Student: What surface does this 91-residue minibinder cover on bacterial very short patch repair endonuclease?

The target is: MSDNLTPEQRSYCMSRIKGKDTSPEVRMRSALHRKGLRFRKHVKELPGKPDIVFSKARVVVFVDGDFWHGYRLPAWENKISDFWKEKISKNRERDAGNDRRLCEMGWTVIRLWQHEVRKDFENCIERVHAILKEKLDQ

The starting binder is: SNLTREEKFEAALDLIDMVNALKKFFKEEFEEAIKRGEPKKKITKMYKAMVEALEAAIKAFKKLGLPELAEEVEKFLKKVNKKYEEWLKQQ

Folding the sequences together gives this model.
Amino acid sequence: MSDNLTPEQRSYCMSRIKGKDTSPEVRMRSALHRKGLRFRKHVKELPGKPDIVFSKARVVVFVDGDFWHGYRLPAWENKISDFWKEKISKNRERDAGNDRRLCEMGWTVIRLWQHEVRKDFENCIERVHAILKEKLDQ
Amino acid sequence: SNLTREEKFEAALDLIDMVNALKKFFKEEFEEAIKRGEPKKKITKMYKAMVEALEAAIKAFKKLGLPELAEEVEKFLKKVNKKYEEWLKQQ
Repeated sequence: MSDNLTPEQRSYCMSRIKGKDTSPEVRMRSALHRKGLRFRKHVKELPGKPDIVFSKARVVVFVDGDFWHGYRLPAWENKISDFWKEKISKNRERDAGNDRRLCEMGWTVIRLWQHEVRKDFENCIERVHAILKEKLDQ
Repeated sequence: SNLTREEKFEAALDLIDMVNALKKFFKEEFEEAIKRGEPKKKITKMYKAMVEALEAAIKAFKKLGLPELAEEVEKFLKKVNKKYEEWLKQQ
């Protein structure tokens, strides 16, 4: 037991596998809300159903899971089944297509990895805030 | 033993991300394929791919000394098996 996860790490893992409100996406939305930023969430009418939408600035934010969006796909090629390799590759093609459509519609697209939001939270917030400032100043 | 606590934590989070992706695939793709009446060969291929990945995750959580997380994956695997078995009865 001495090499096991801390109680906090264990609790976090358990909450994440059970689908509770502790995801990096939820944490990010909470922080943006506390900064007084107005946004909509899970806007279904936009390509890819972005997790966070800033309508005035015309900025969308996706928080992508590493597995589903292929963060490590090249390194995984010999470690996962061909079925999942193909599915992940199709997801990446779909992401690129959705990004293109959003840009054609006049949106700025920000994609953040879940691990980035978890590990480098303040930098992720600063990136979003800087882009919003630029867009609102135009 | 061979992994630091932080390495175990990151490994566990990677597995959880995969399991959650499979939960999304189950709901949005597998169940929908069944509803649309897609070919039996395709539905069975989706099922087998999910089972293989979930069984691997169960073994990995046990190897990491995280049996409570393996148990959560086992609960989901039972749900996947039940849905597939119910569908087979209708074929």

Tutor: It covers a helix near the target's N-terminus, an aromatic patch and several basic side chains. The structures are computed, and every effect described rests on a model's assessment of the interface, not on measurement.

Student: True or false: L13W with G65S strengthens binding.

Tutor: False; predicted binding is essentially unchanged. In the binder's first helix, tryptophan keeps leucine's contacts with target Y12 and R118 and adds R16, while the loop serine only grazes target R10. The start remains the running best.

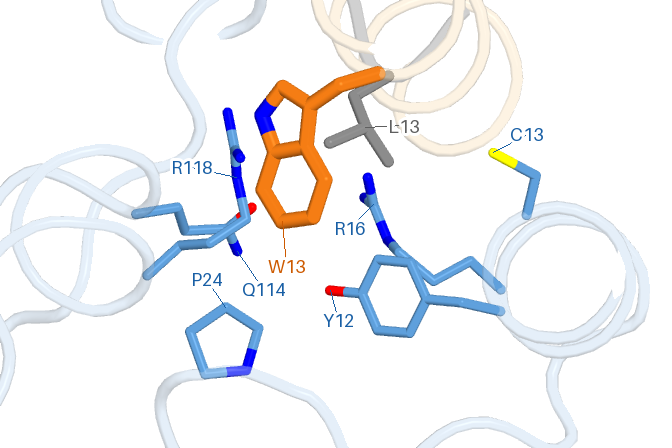
L13W is shown near target Y12, R16 and R118, with the old side chain gray, the new one orange and target residues blue. The close-ups each come from a single predicted structure, whose polar contacts are dashed; the description keeps to bonds found in a majority of the models.

Student: Up, down, or flat: binding after E72R?

Tutor: Flat, in the prediction. Either side chain lies against target M14, I17 and K18 from the third helix, suggesting that charge matters little here. Binder E10 also loses its salt bridge to target K119.

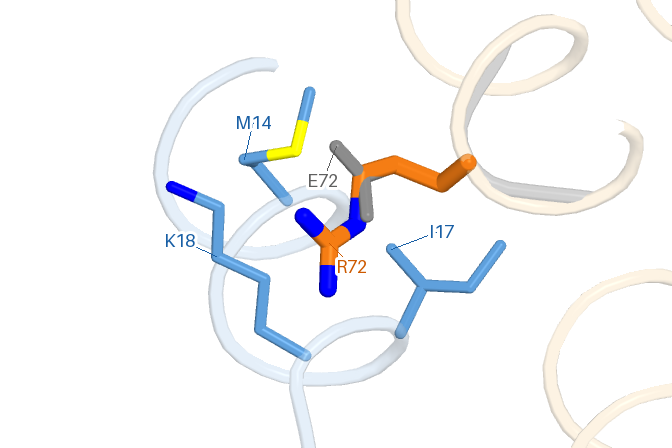
E72R is shown beside target M14, I17 and K18.

Student: Is the E71Y design a stronger binder?

Tutor: No, it is predicted to bind about as well. Neither residue at this third-helix position makes lasting contact with the target.

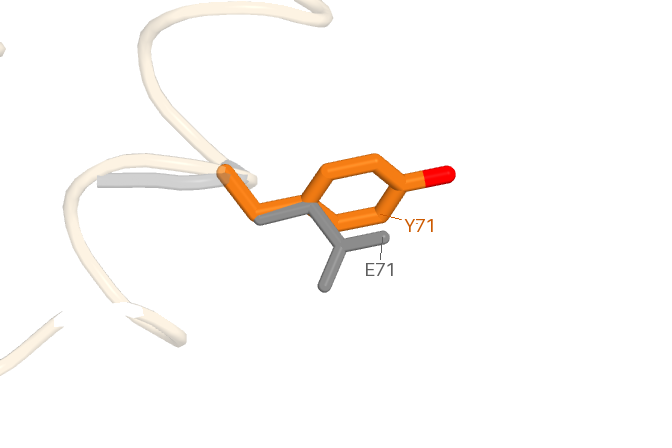
E71Y is shown with no target residue close enough to draw.

Student: Suppose M18K is present. Does the binder become poorer?

Tutor: No, its modelled binding is better, and this becomes the running best. Lysine's long hydrocarbon stem can rest on target F67 as methionine does. Further along the first helix, binder K24 now meets target W68, and binder E29 settles against target K87, so the benefit may be indirect.

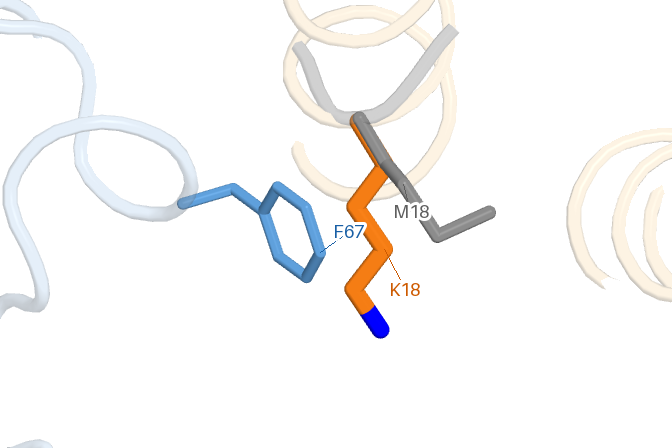
M18K is shown beside target F67.

Student: True or false: adding F25L and M50R strengthens binding.

Tutor: False; predicted binding gets far weaker. In the running best, binder F25 nestles among target W68, F83, W84 and K87, and second-helix M50 touches target W84. The new design cannot be placed reliably. Shrinking the ring or bringing charge into this aromatic patch could be responsible.

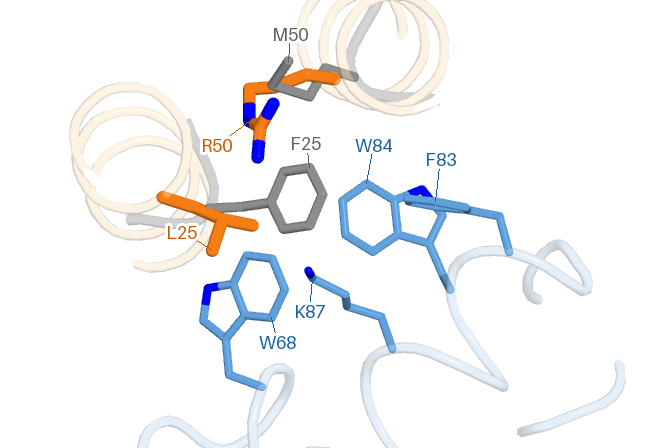
F25L and M50R are shown with target W68, F83, W84 and K87.

Student: Up, down, or flat after G65V?

Tutor: Predicted binding is flat. The binder's loop glycine only brushes target R10, and valine finds no regular partner.

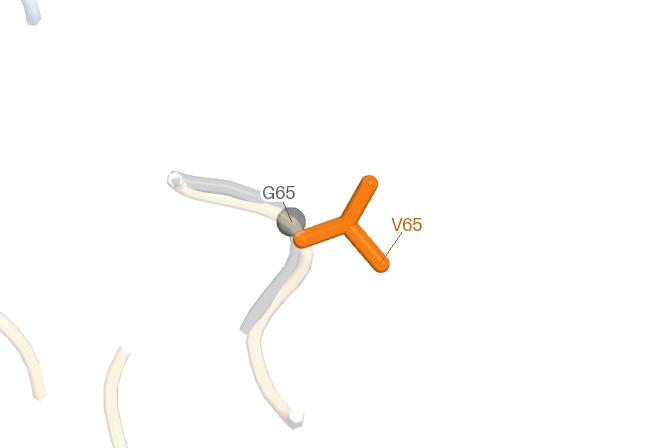
G65V is shown with no target residue within drawing range.

Student: Is the K24D design a stronger binder?

Tutor: No, it is predicted to be weaker. Binder K24 lies against target W68, and aspartate loses that contact. A long, positive side chain probably suits the electron-rich ring better than a short, negative one.

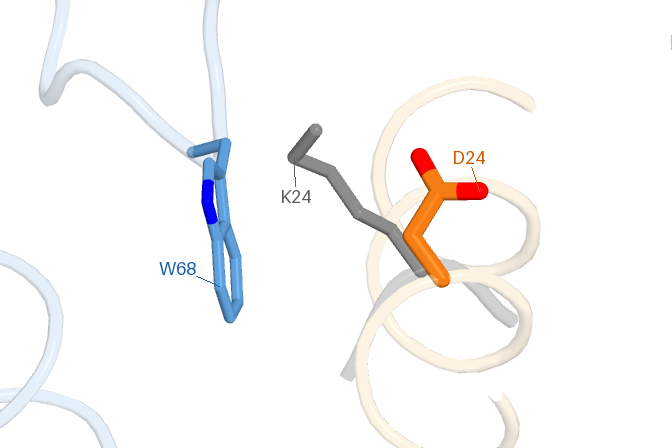
K24D is shown beside target W68.

Student: Suppose the swap is L66I. Is the binder poorer?

Tutor: No, it is expected to be about as good. Both isomers touch target L5 from the binder's loop. The running best still carries only M18K.

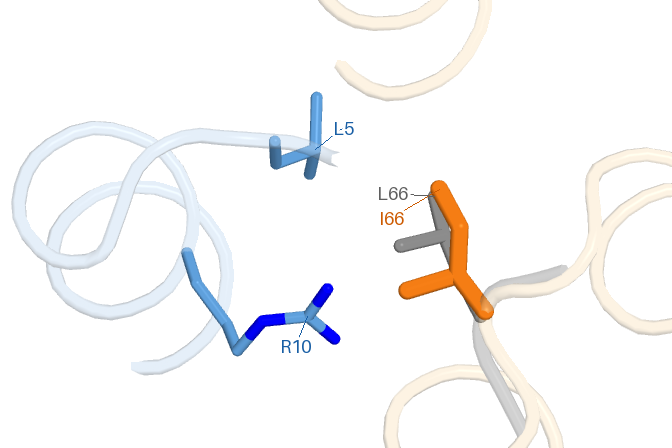
L66I is shown near target L5 and R10.

Student: True or false: F9Y with L66Q strengthens binding.

Tutor: True, predicted binding improves, and both swaps join M18K in the running best. The first-helix tyrosine keeps phenylalanine's contacts with target L5, Q9, Y12 and C13, and glutamine still touches target L5. Binder L13 gains contact with target C13. Both swaps add polarity while preserving packing, but neither can be credited alone.

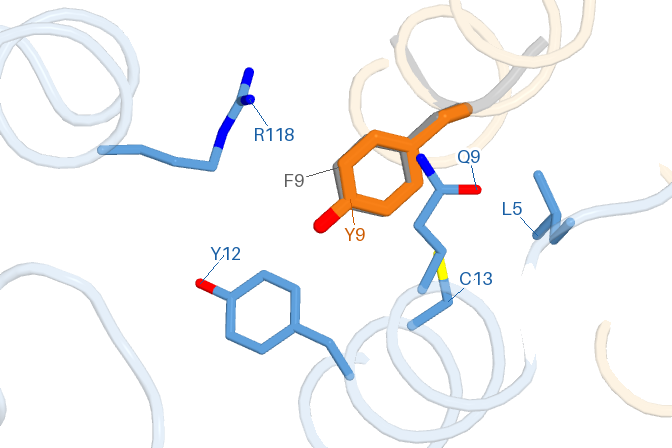
F9Y is shown among target L5, Q9, Y12 and C13.

Student: Up, down, or flat after L22H?

Tutor: Flat, as modelled. The first-helix leucine touches target W84; histidine also hydrogen-bonds to it and reaches target F67. However, binder D17 loses contact with target G65, and binder M50 with target W84, which may offset the gains.

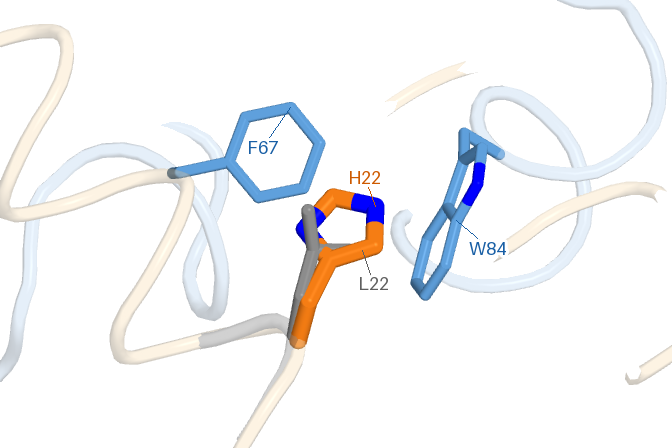
L22H is shown beside target F67 and W84.

Student: Is the design with L22V and E72G a stronger binder?

Tutor: No, its computed binding is about the same. Valine still reaches target W84, while glycine gives up glutamate's contacts with target M14, I17 and K18. As with E72R, that glutamate appears dispensable.

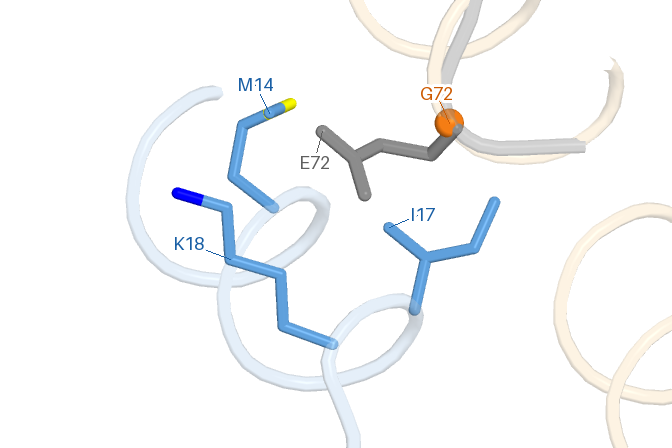
E72G is shown near target M14, I17 and K18.

Student: Suppose E10F and K18M are present. Does the binder become poorer?

Tutor: Yes, far poorer in the prediction. First-helix E10 forms salt bridges with target R118 and K119, whereas phenylalanine merely rests against K119. Binder D17 also trades its hydrogen bonds to the backbone of target D66 and F67 for salt bridges with target R16 and R118. Methionine still touches target F67 but undoes an earlier gain, so the blame may be shared.

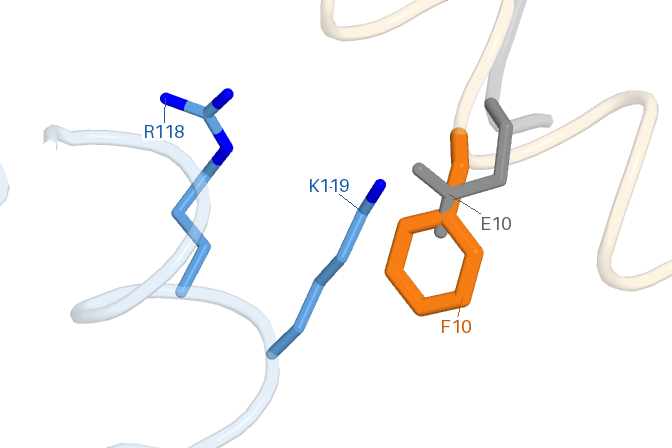
E10F is shown beside target R118 and K119.

Student: True or false: E29Q with E68Q strengthens binding.

Tutor: False; modelled binding gets weaker. Binder position 29 exchanges packing and a salt bridge with target K87 for a hydrogen bond. Third-helix position 68 goes from skimming target R10 and M14 to resting on M14. The lost charge pair is a plausible cause, though the swaps come together.

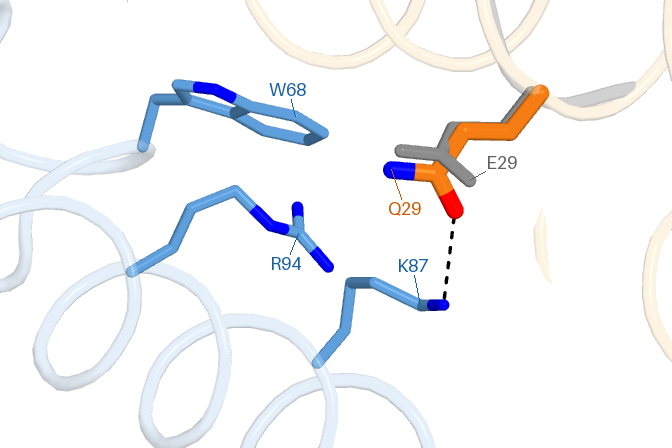
E29Q is shown with target W68, K87 and R94.

Student: Up, down, or flat after E10S?

Tutor: Down, by prediction. Short, neutral serine hardly reaches target R118 and K119, and both salt bridges disappear. This single swap supports the idea that the basic pair favors an acidic partner.

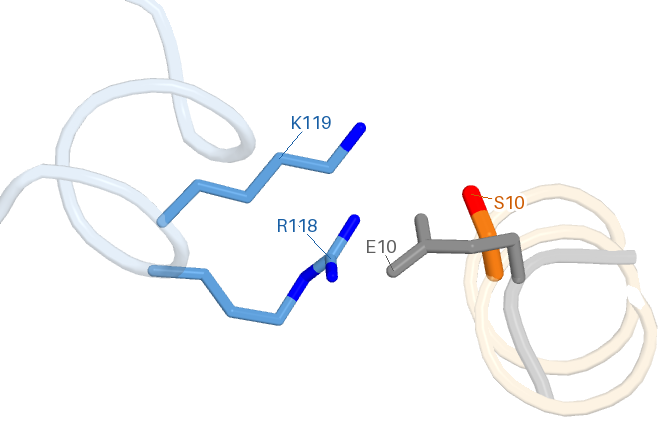
E10S is shown near target R118 and K119.

Student: Is the design with D17E and Q66L a stronger binder?

Tutor: No, it is predicted to be far weaker. Glutamate keeps aspartate's contact with target G65 and its hydrogen bonds to the backbone of target D66 and F67. The restored leucine still touches target L5. Binder A21 loses target F67, perhaps because the longer acid shifts the helix, but the contacts don't explain so large a drop.

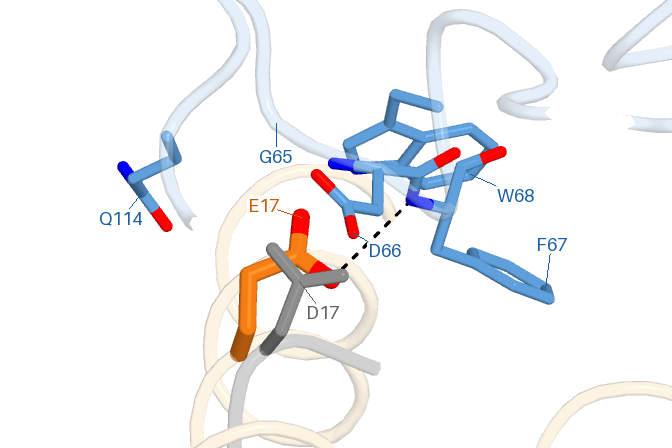
D17E is shown with target G65, D66, F67 and W68.

Student: Suppose L13I and M46S are present. Is the binder poorer?

Tutor: No, it is expected to bind about as well. Isoleucine keeps target Y12 and R118 but loses C13, and serine in the second helix gives up most of methionine's contact with target F83. Those contacts seem to contribute little.

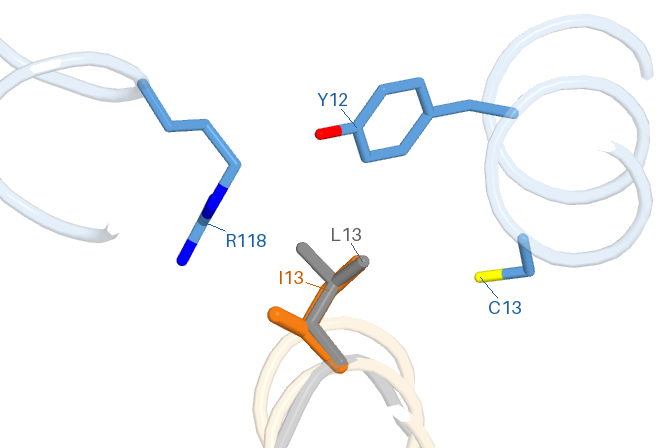
L13I is shown beside target Y12, C13 and R118.

Student: True or false: R5K with I16H strengthens binding.

Tutor: False; predicted binding gets far weaker. In the first helix, R5 hydrogen-bonds to the backbone of target N4 and touches target T6, while lysine only grazes target D3. Binder I16 fits against target C13, R16 and I17; histidine loses C13 but hydrogen-bonds to the other two. Binder E6 and N20 also lose hydrogen bonds to target Q9 and R16, respectively. Either swap could be disturbing the fit along this stretch.

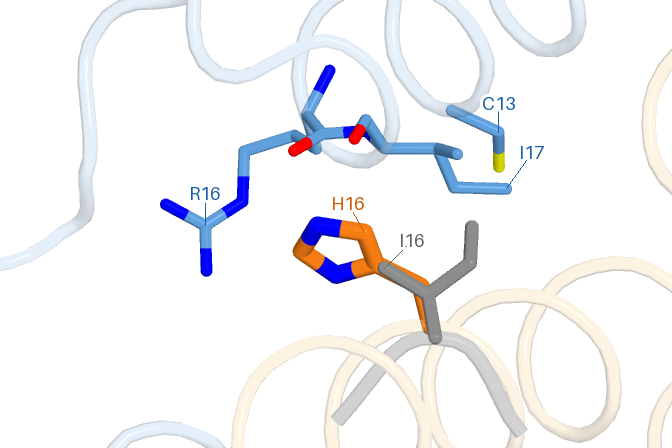
I16H is shown among target C13, R16 and I17.

Student: Which design is best overall?

Tutor: The one carrying F9Y, M18K and L66Q. It is predicted to bind better than the start, and its interface is modelled with confidence.

Its sequence is: SNLTREEKYEAALDLIDKVNALKKFFKEEFEEAIKRGEPKKKITKMYKAMVEALEAAIKAFKKLGQPELAEEVEKFLKKVNKKYEEWLKQQ

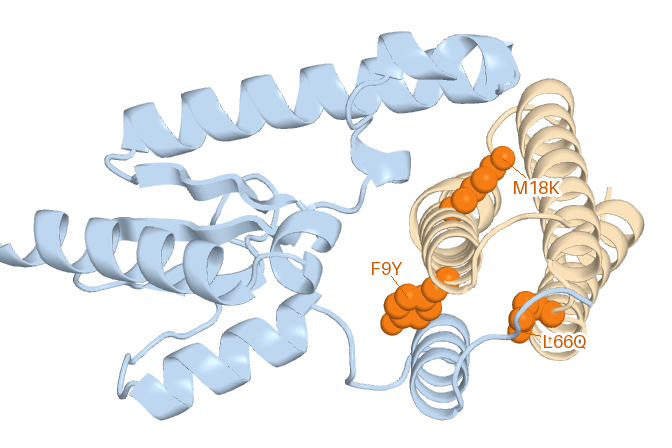
The final complex is shown with the target pale blue, the binder pale orange and the side chains changed by F9Y, M18K and L66Q as orange spheres.

Student: What does this target want from a binder?

Tutor: The predictions favor a first helix that carries most of the interface. Single swaps support an acid at binder position 10, facing target R118 and K119, and lysines at 18 and 24, against target F67 and W68.

Paired swaps give less certain support to the rest. Along the target's N-terminal stretch, they favor binder R5 for backbone hydrogen bonding, hydrophobic I16, and aromatic Y9 together with polar Q66. Elsewhere they favor the binder's short acid D17 at the target backbone, its F25 and M50 on the aromatic patch, and its acidic E29 opposite target K87.

Binder positions 13, 22, 46, 65, 71 and 72 tolerate the swaps tried, without predicted gain. The predictions argue against removing the acids that pair with target bases, putting aspartate beside target W68, or making the aromatic patch's main partner smaller while adding charge nearby.